Designing a minibinder for a DUF669 domain-containing protein

The target is a DUF669 domain-containing protein from Bacillota.

Target sequence: MAIDFDKIDRSVDLKGLQADVEDAKKNGGGDFPTIPAGKYEVKLESMEIKGTKADPNRPMLAVSFKILSGEFKNQRLFMNRVLYGTKNDKNMIASAMGFLEKLDSGVPVSFTSYKQFSQLVLDVAEAIDGNLEYAVDYDDSRFNSITVEEIFEVEN

Starting binder sequence: SAEELVMILINNADNLAGQIPDHPALEPIFKSMPKLVSKVVDKGVSNLSKEEVDEVSRDLDVMEAALKEIGNQVAKQMLEVIKELREILGLR

Structure prediction before any mutation:
């Protein structure tokens, strides 16, 4: 039985599929290539406190940035940090506060409870609202650290 | 410490899930991870029976096999953390 390509083509949104294929090709056919350590220009794509996949009751700061230029344009950098359940909780929370402060959202950063801090993280993301871009240093070690080095306003 | 190494594994497993969400090897990692966390982090290494230490070894074996199938940079870092964790726990 021969394939009826005309029937298949009529059943598909070809323009939409073409765009999806181009995006998939740019991203290595559905695999995420390894992004090397280095400096990147990024925008904040998402930031929230959510439960880990292993334990949904364990708060984790989950951050993704989208790379804006260069070889890895449109790929994402991820940084996740558990905030609860270790001897090191205070240092992890303090580190998260420092990170939020470097984003320069204009939202005052404080920690008084996990519930309050979860809302604060959302408020920071909303205040940024895609209006800031960052130069970051990405360390692809076991910590996958993303350090904000410069900030650029986009609205102008 | 063993608890800190397991936290690194948690963080990096969630990074993998963001990078390669459809990869089938993620399933055994996320089935084994809660068992590892419960024993090493929640209960604590000093409170584990010999049987529970053997269970940790099997949980690590499952994760190691899955990470070798993935083979990207994050998976390779996680394999190194598992190697350190086995050394701390005396599982060699």
């Amino acid at each position: 039985m021969a394939i009826d390509f005309d029937k298949i083509d009529r059943s598909v949104d070809l323009k939409g599929l073409q765009a999806d294929v181009e995006d998939a090709k740019k991203n290595g056919g559905g695999d995420f290539p390894t992004i090397p350590a280095g400096k990147y220009e990024v925008k904040l794509e998402s930031m929230e406190i959510k439960g880990t996949k292993a334990d949904p009751n364990r708060p984790m700061l989950a951050v993704s940035f989208k790379i804006l230029s260069g070889e890895f344009k449109n790929q994402r950098l991820f940084m996740n940090r558990v905030l609860y359940g270790t001897k090191n909780d205070k240092n992890m929370i303090a580190s998260a506060m420092g990170f939020l402060e470097k984003l320069d959202s204009g939202v005052p950063v404080s920690f008084t409870s996990y519930k309050q801090f979860s809302q604060l993280v959302l408020d920071v993301a909303e205040a940024i609202d895609g209006n800031l871009e960052y130069a970051v240093d990405y360390d692809d070690s076991r910590f996958n650290s993303i350090t904000v080095e410069e900030i650029f306003e986009v609205e102008n | 410490s063993a608890e800190e190494l397991v936290m690194i594994l948690i963080n990096n497993a969630d990074n993998l899930a963001g990078q390669i969400p459809d990869h089938p090897a993620l399933e055994p990692i996320f089935k084994s991870m809660p068992k590892l966390v419960s024993k090493v982090v929640d209960k604590g290494v000093s409170n584990l029976s010999k049987e529970e230490v053997d269970e940790v070894s099997r949980d690590l074996d499952v994760m190691e096999a899955a990470l070798k199938e993935i083979g990207n940079q994050v998976a390779k870092q996680m394999l190194e953390v598992i190697k350190e964790l086995r050394e701390i726990l005396g599982l060699r």

All structures and effects on binding described here are computed, and none has been tested by experiment.

Is the binder's E84D variant predicted to bind less well than the starting design?

Result: No, about as well. Neither design has a reliable modeled position on the target, so contacts cannot show what shortening this acidic side chain in helix 4 does. The starting design remains the template, the best design so far, on which the next step builds.

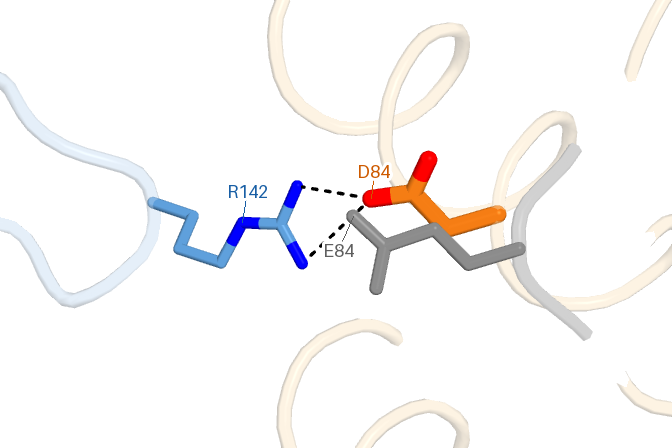
E84D beside target R142, with the old side chain in gray, the new one in orange and target residues in blue. Dashes in these pictures mark polar contacts in a single prediction; some don't hold up in repeat predictions, and the text doesn't count them.

Is V41A expected to increase the binder's affinity?

Result: No; little change is expected. With this helix 2 valine trimmed to alanine, the binder's placement is still uncertain, and the template stays the same.

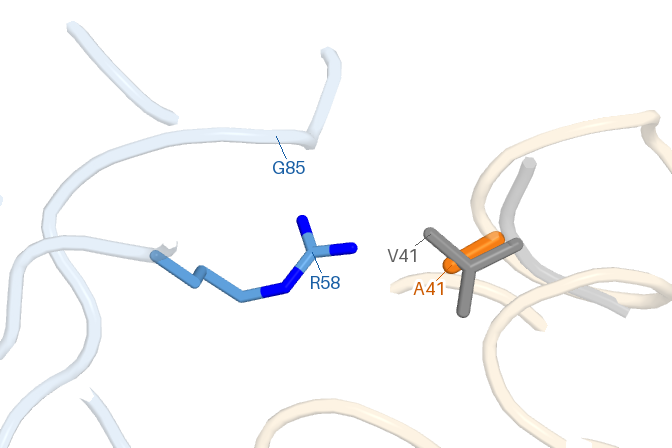
V41A with target R58 and G85.

Does Q77N help, hurt or make no difference to predicted binding?

Result: It helps greatly. The binder now adopts a well-defined pose, in which N77 on helix 4 hydrogen-bonds to the backbone of target D140 and S141 and rests against S141 and R142. Asparagine offers the same amide as glutamine on a shorter, less flexible stem, which may suit this target loop. Q77N enters the template.

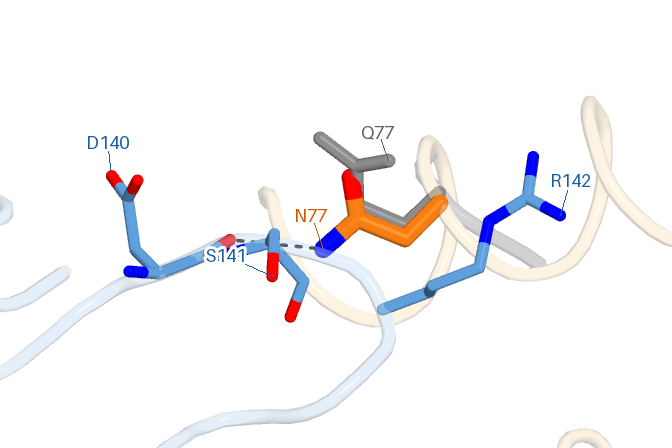
Q77N with target D140, S141 and R142.

Would I8D+Q19Y strengthen the binder's modeled grip?

Result: No, it weakens the grip. In helix 1, I8 lies against target R142 and F143, whereas aspartate only grazes R142. Y19 keeps the contact with target F78 and adds a hydrogen bond to its backbone, while binder N15 trades target N144 for N80. Lost nonpolar packing at position 8 may outweigh the new bonds, but the two mutations cannot be judged separately. Neither is kept.

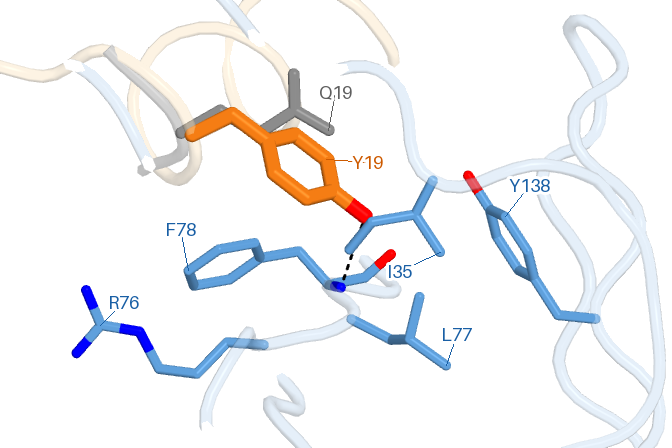
Q19Y with target R76, L77 and F78.

Is the N15D+I20W variant predicted to gain or lose affinity?

Result: It gains affinity. In the loop after helix 1, I20 has no lasting target contact, but the larger tryptophan reaches target F32 and P33, whose rings make good partners for an aromatic side chain. Binder A25 and I70 also gather around that phenylalanine, and binder D22 forms a salt bridge with target K53. D15 still touches target F78 and hydrogen-bonds to N144, but loses the bond to the F78 backbone. The new packing is a plausible cause, though it is not isolated. Both mutations carry forward.

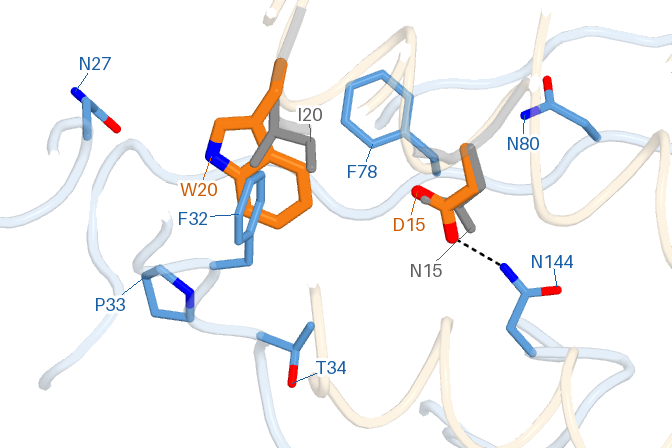
N15D+I20W with target F32, P33, F78 and N144.

In which direction does D14T+G18Y move predicted binding?

Result: Sharply downward, and the binder can no longer be placed reliably. In the template's helix 1, D14 sits against target T52 and M60 and hydrogen-bonds to the K53 backbone, while G18 only brushes target R76 and F78. Threonine may fail to reproduce that bond, or tyrosine may be too bulky for the space. Both are discarded.

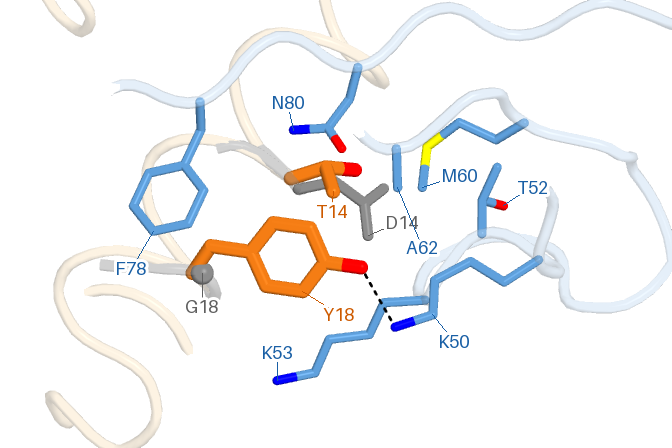
D14T+G18Y with target T52, K53, M60 and F78.

Would the G18D variant be expected to bind less well than the template?

Result: No, it is expected to bind better. Where glycine hardly meets the target, aspartate forms a salt bridge with target K50, lies against F78 and hydrogen-bonds to N80. A short acidic side chain appears well matched to the neighboring lysine and amide. G18D joins the template.

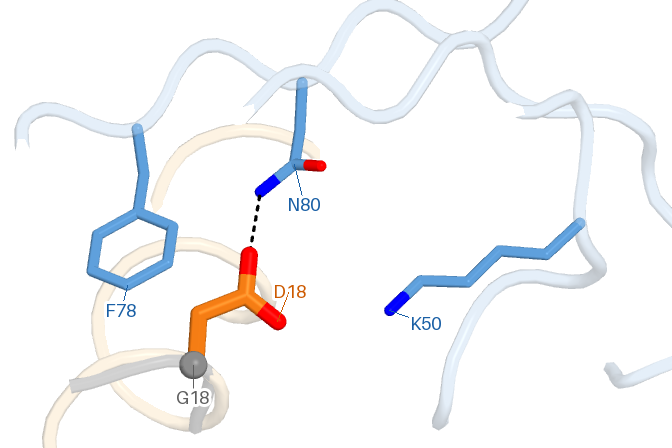
G18D with target K50, F78 and N80.

Is N11L+D14W expected to raise affinity?

Result: No; a large decrease is expected, and the variant has no dependable pose. In the template, N11 fits against target N80 and R81 and hydrogen-bonds to the V82 backbone, while D14 bonds to the backbone of target K53. Leucine has no polar group and tryptophan is far larger than aspartate, so lost bonds or crowding could dislodge helix 1. The template is unchanged.

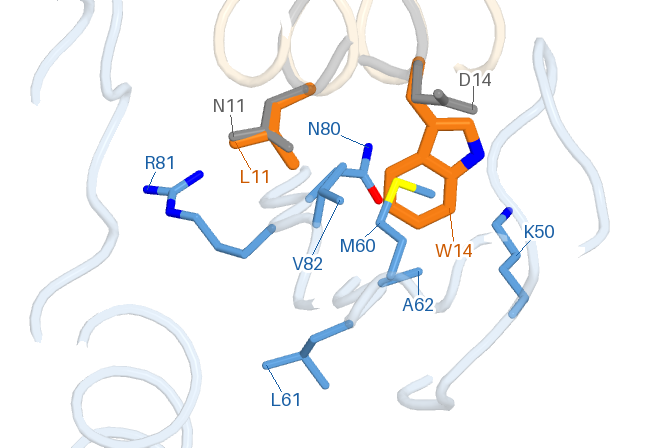
N11L+D14W laid onto the template's pose, with target M60, N80, R81 and V82.

Is H23F predicted to be helpful, harmful or neutral?

Result: Harmful, so histidine stays. Either ring at this binder loop position touches target F32, and elsewhere binder V41 loses contact with target G85. The contacts do not clearly explain the decline.

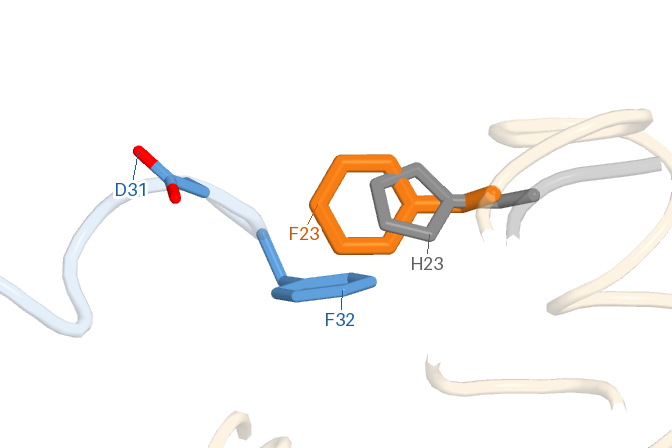
H23F with target D31 and F32.

Would N11V+E84M tighten the binder's computed hold on the target?

Result: No, it loosens the hold greatly. V11 touches target N80 and V82, but its side chain cannot make asparagine's hydrogen bond to the V82 backbone. Methionine at binder position 84 gives up the salt bridge with target R142 and finds no stable partner. Binder I8 and I10 also lose packing against target R142 and V82, respectively. Either lost polar interaction could contribute, and both mutations are dropped.

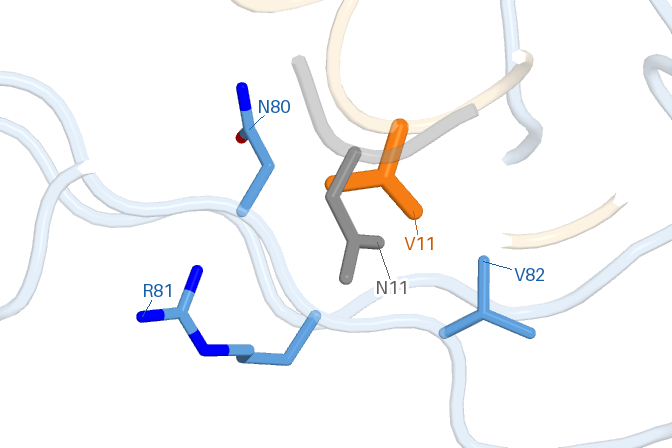
N11V with target N80, R81 and V82.

Does the V41L variant gain or lose predicted affinity?

Result: Neither; affinity is about the same. The longer leucine meets target R58 instead of G85. Binder M7 shifts from target G85 to M92, and binder M33 leaves target A54. These exchanges seem to balance out, and the template keeps valine.

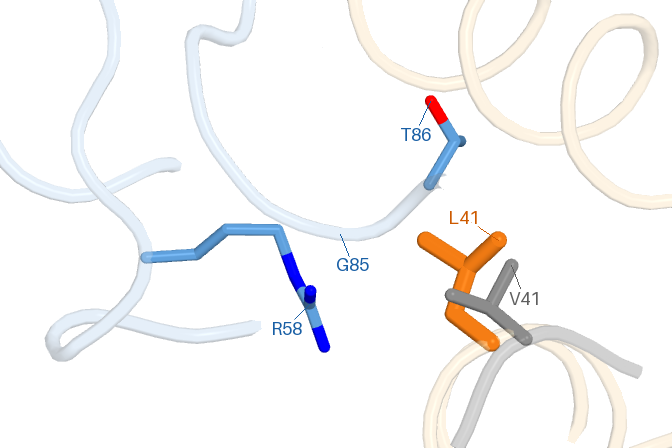
V41L with target R58, G85 and T86.

Which way does modeled binding shift with D18A+V81A?

Result: Downward. A18 still touches target F78 but loses the salt bridge with K50 and the hydrogen bond to N80. In helix 4, V81 leans on target R142, which alanine scarcely reaches. The loss fits the earlier benefit of G18D, although reduced packing at position 81 may share the blame. Neither mutation carries forward.

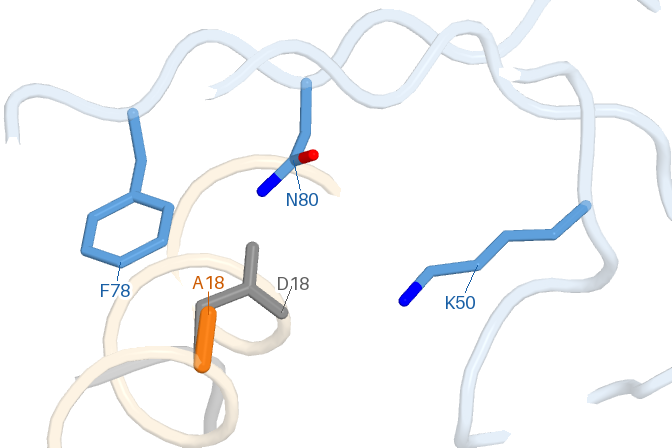
D18A with target K50, F78 and N80.

Is the I10T+D15N variant predicted to bind more weakly than the template?

Result: No, more strongly. T10 in helix 1 keeps isoleucine's contacts with target T52 and V82 using a smaller, more polar side chain. Binder position 15 returns to asparagine, exchanging hydrogen bonds with target N80 and N144 for a bond to the F78 backbone. Unlike aspartate, the amide can donate a hydrogen bond, and it removes a negative charge near binder D14 and D18. That may help, but the gain belongs to the pair, and both enter the template.

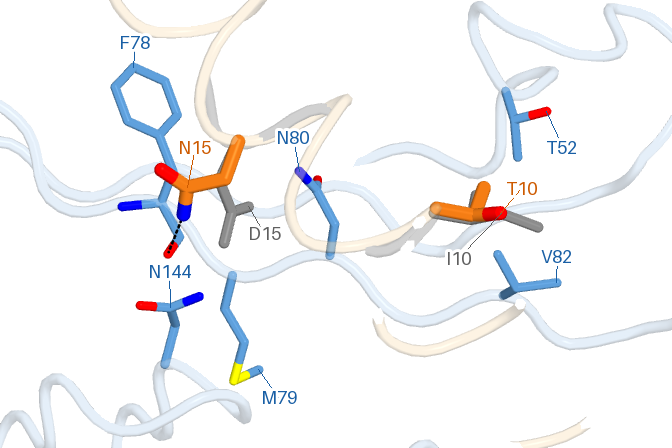
I10T+D15N with target T52, F78, N80, V82 and N144.

Should M7I be expected to increase affinity?

Result: No; essentially no change is expected. Both helix 1 side chains touch target V82, with methionine also reaching R58 and isoleucine T86. The site seems to accept either nonpolar shape, and the template retains M7.

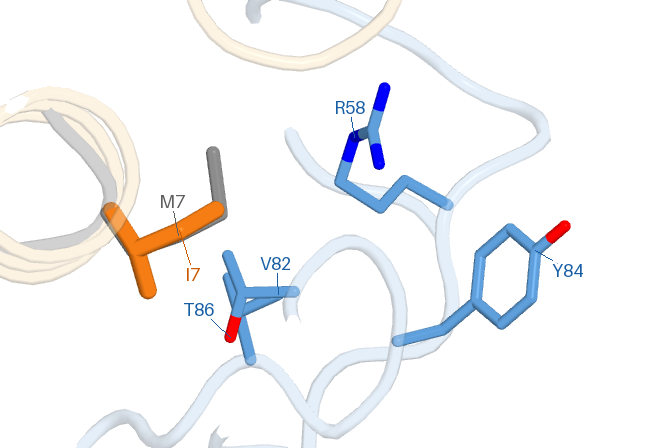
M7I with target R58, V82 and T86.

How does W20L+N72V rate in the predictions: helpful, harmful or neutral?

Result: Very harmful. L20 still meets target F32 but no longer P33. In another binder loop, N72 hydrogen-bonds to the backbone of target F32 and nestles against F32 and T34, whereas valine loses the bond and only skims them. The salt bridges from binder D18 and D22 to target K50 and K53 also disappear, suggesting that the disturbance spreads beyond this patch. The pair is rejected.

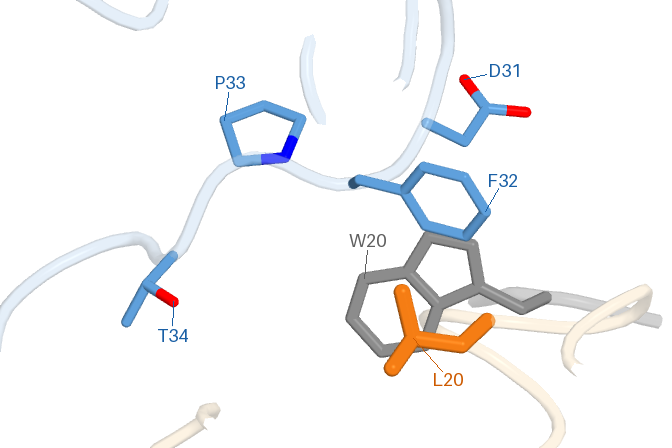
W20L with target F32, P33 and T34.

Would I70F+E80N give the binder a firmer predicted grip?

Result: No, binding stays roughly where it is. Phenylalanine in helix 3 contacts target F32 as isoleucine does, while binder A25 loses its contact there. In helix 4, replacing E80 removes a salt bridge with target R142. That bridge may be dispensable, or the larger ring may offset its loss. The template stays as it is.

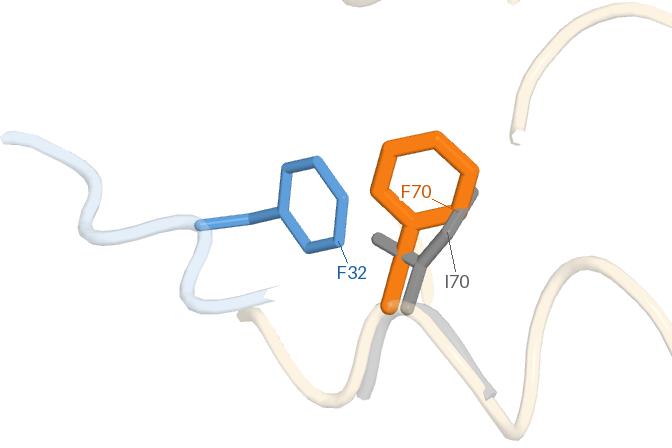
I70F with target F32.

Does computed affinity rise or fall with N11S+N77Q?

Result: It falls. S11 makes a backbone hydrogen bond with target N80 but lacks asparagine's bond to V82, and neighboring binder T10 loses contact with target T52 and V82. Q77 still bonds to the backbone of target D140, but no longer to S141. Asparagine's length may suit both sites, as Q77N alone already suggests for position 77. Both asparagines stay.

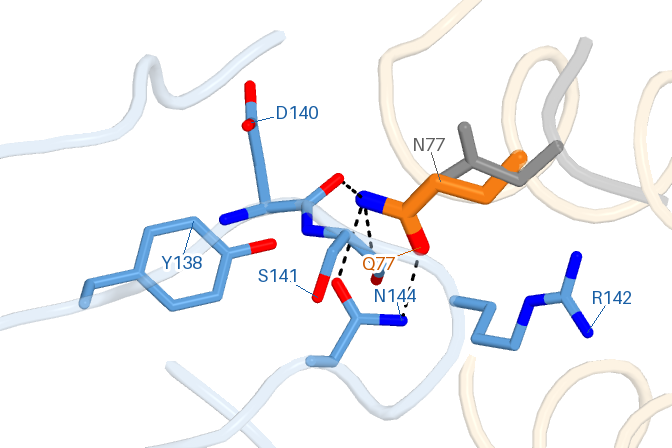
N77Q with target D140, S141 and R142.

For A17W+N77R, what is the direction of any predicted change in binding?

Result: Downward. W17 in helix 1 presses against target K53, which alanine hardly touches, and binder D22 loses its salt bridge to that lysine. R77 keeps the bonds to the backbone of target D140 and S141 and also reaches N144. The lost bridge or the cost of ordering a long arginine may outweigh the added contact. Neither mutation is adopted.

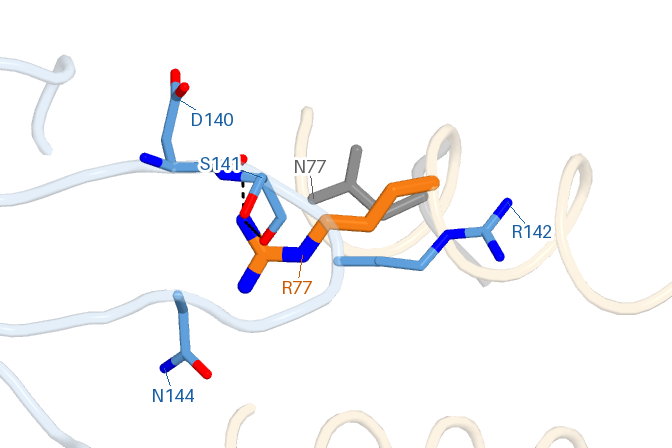
N77R with target D140, S141, R142 and N144.

The best design overall is I10T+G18D+I20W+Q77N, with position 15 back at its original asparagine. It has a confidently modeled interface and is predicted to bind far better than the starting design.

Final binder sequence: SAEELVMILTNNADNLADQWPDHPALEPIFKSMPKLVSKVVDKGVSNLSKEEVDEVSRDLDVMEAALKEIGNQVAKNMLEVIKELREILGLR

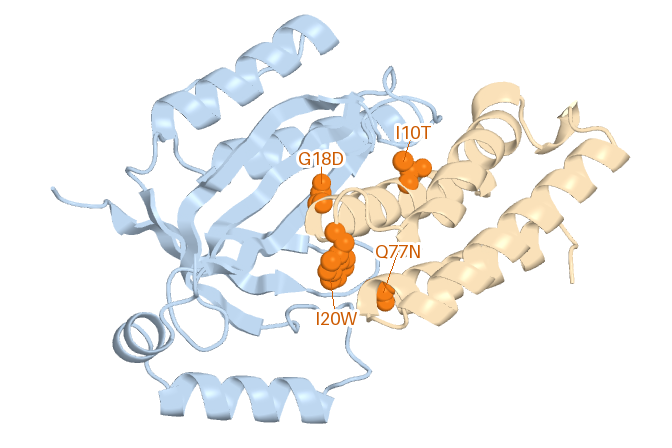
The final complex, with the target in pale blue, the binder in pale orange and side chains that differ from the start as orange spheres.

What does this target want from a binder? The predictions favor short polar side chains that reach its backbone and charged groups. The clearest cases, each supported by a single mutation, are binder N77 against target D140 and S141, and binder D18 beside target K50, F78 and N80. Combined mutations also support keeping binder N11, D14, N15 and N72, which bond to the target backbone at V82, K53, F78 and F32, respectively.

Around these bonds, the favored design covers target F32 and P33 with a large aromatic side chain, W20, assisted at the phenylalanine by binder H23, A25 and I70. It surrounds target R142 with the binder's nonpolar I8 and V81 and acidic E80 and E84. Binder positions 7 and 41 tolerate the similar nonpolar residues tried.

The predictions disfavor phenylalanine at binder position 23. On the less direct evidence of paired mutations, they also argue against nonpolar replacements at 11 and 72, bulky rings at 14, 17 and 18, aspartate at 8, and longer side chains at 77.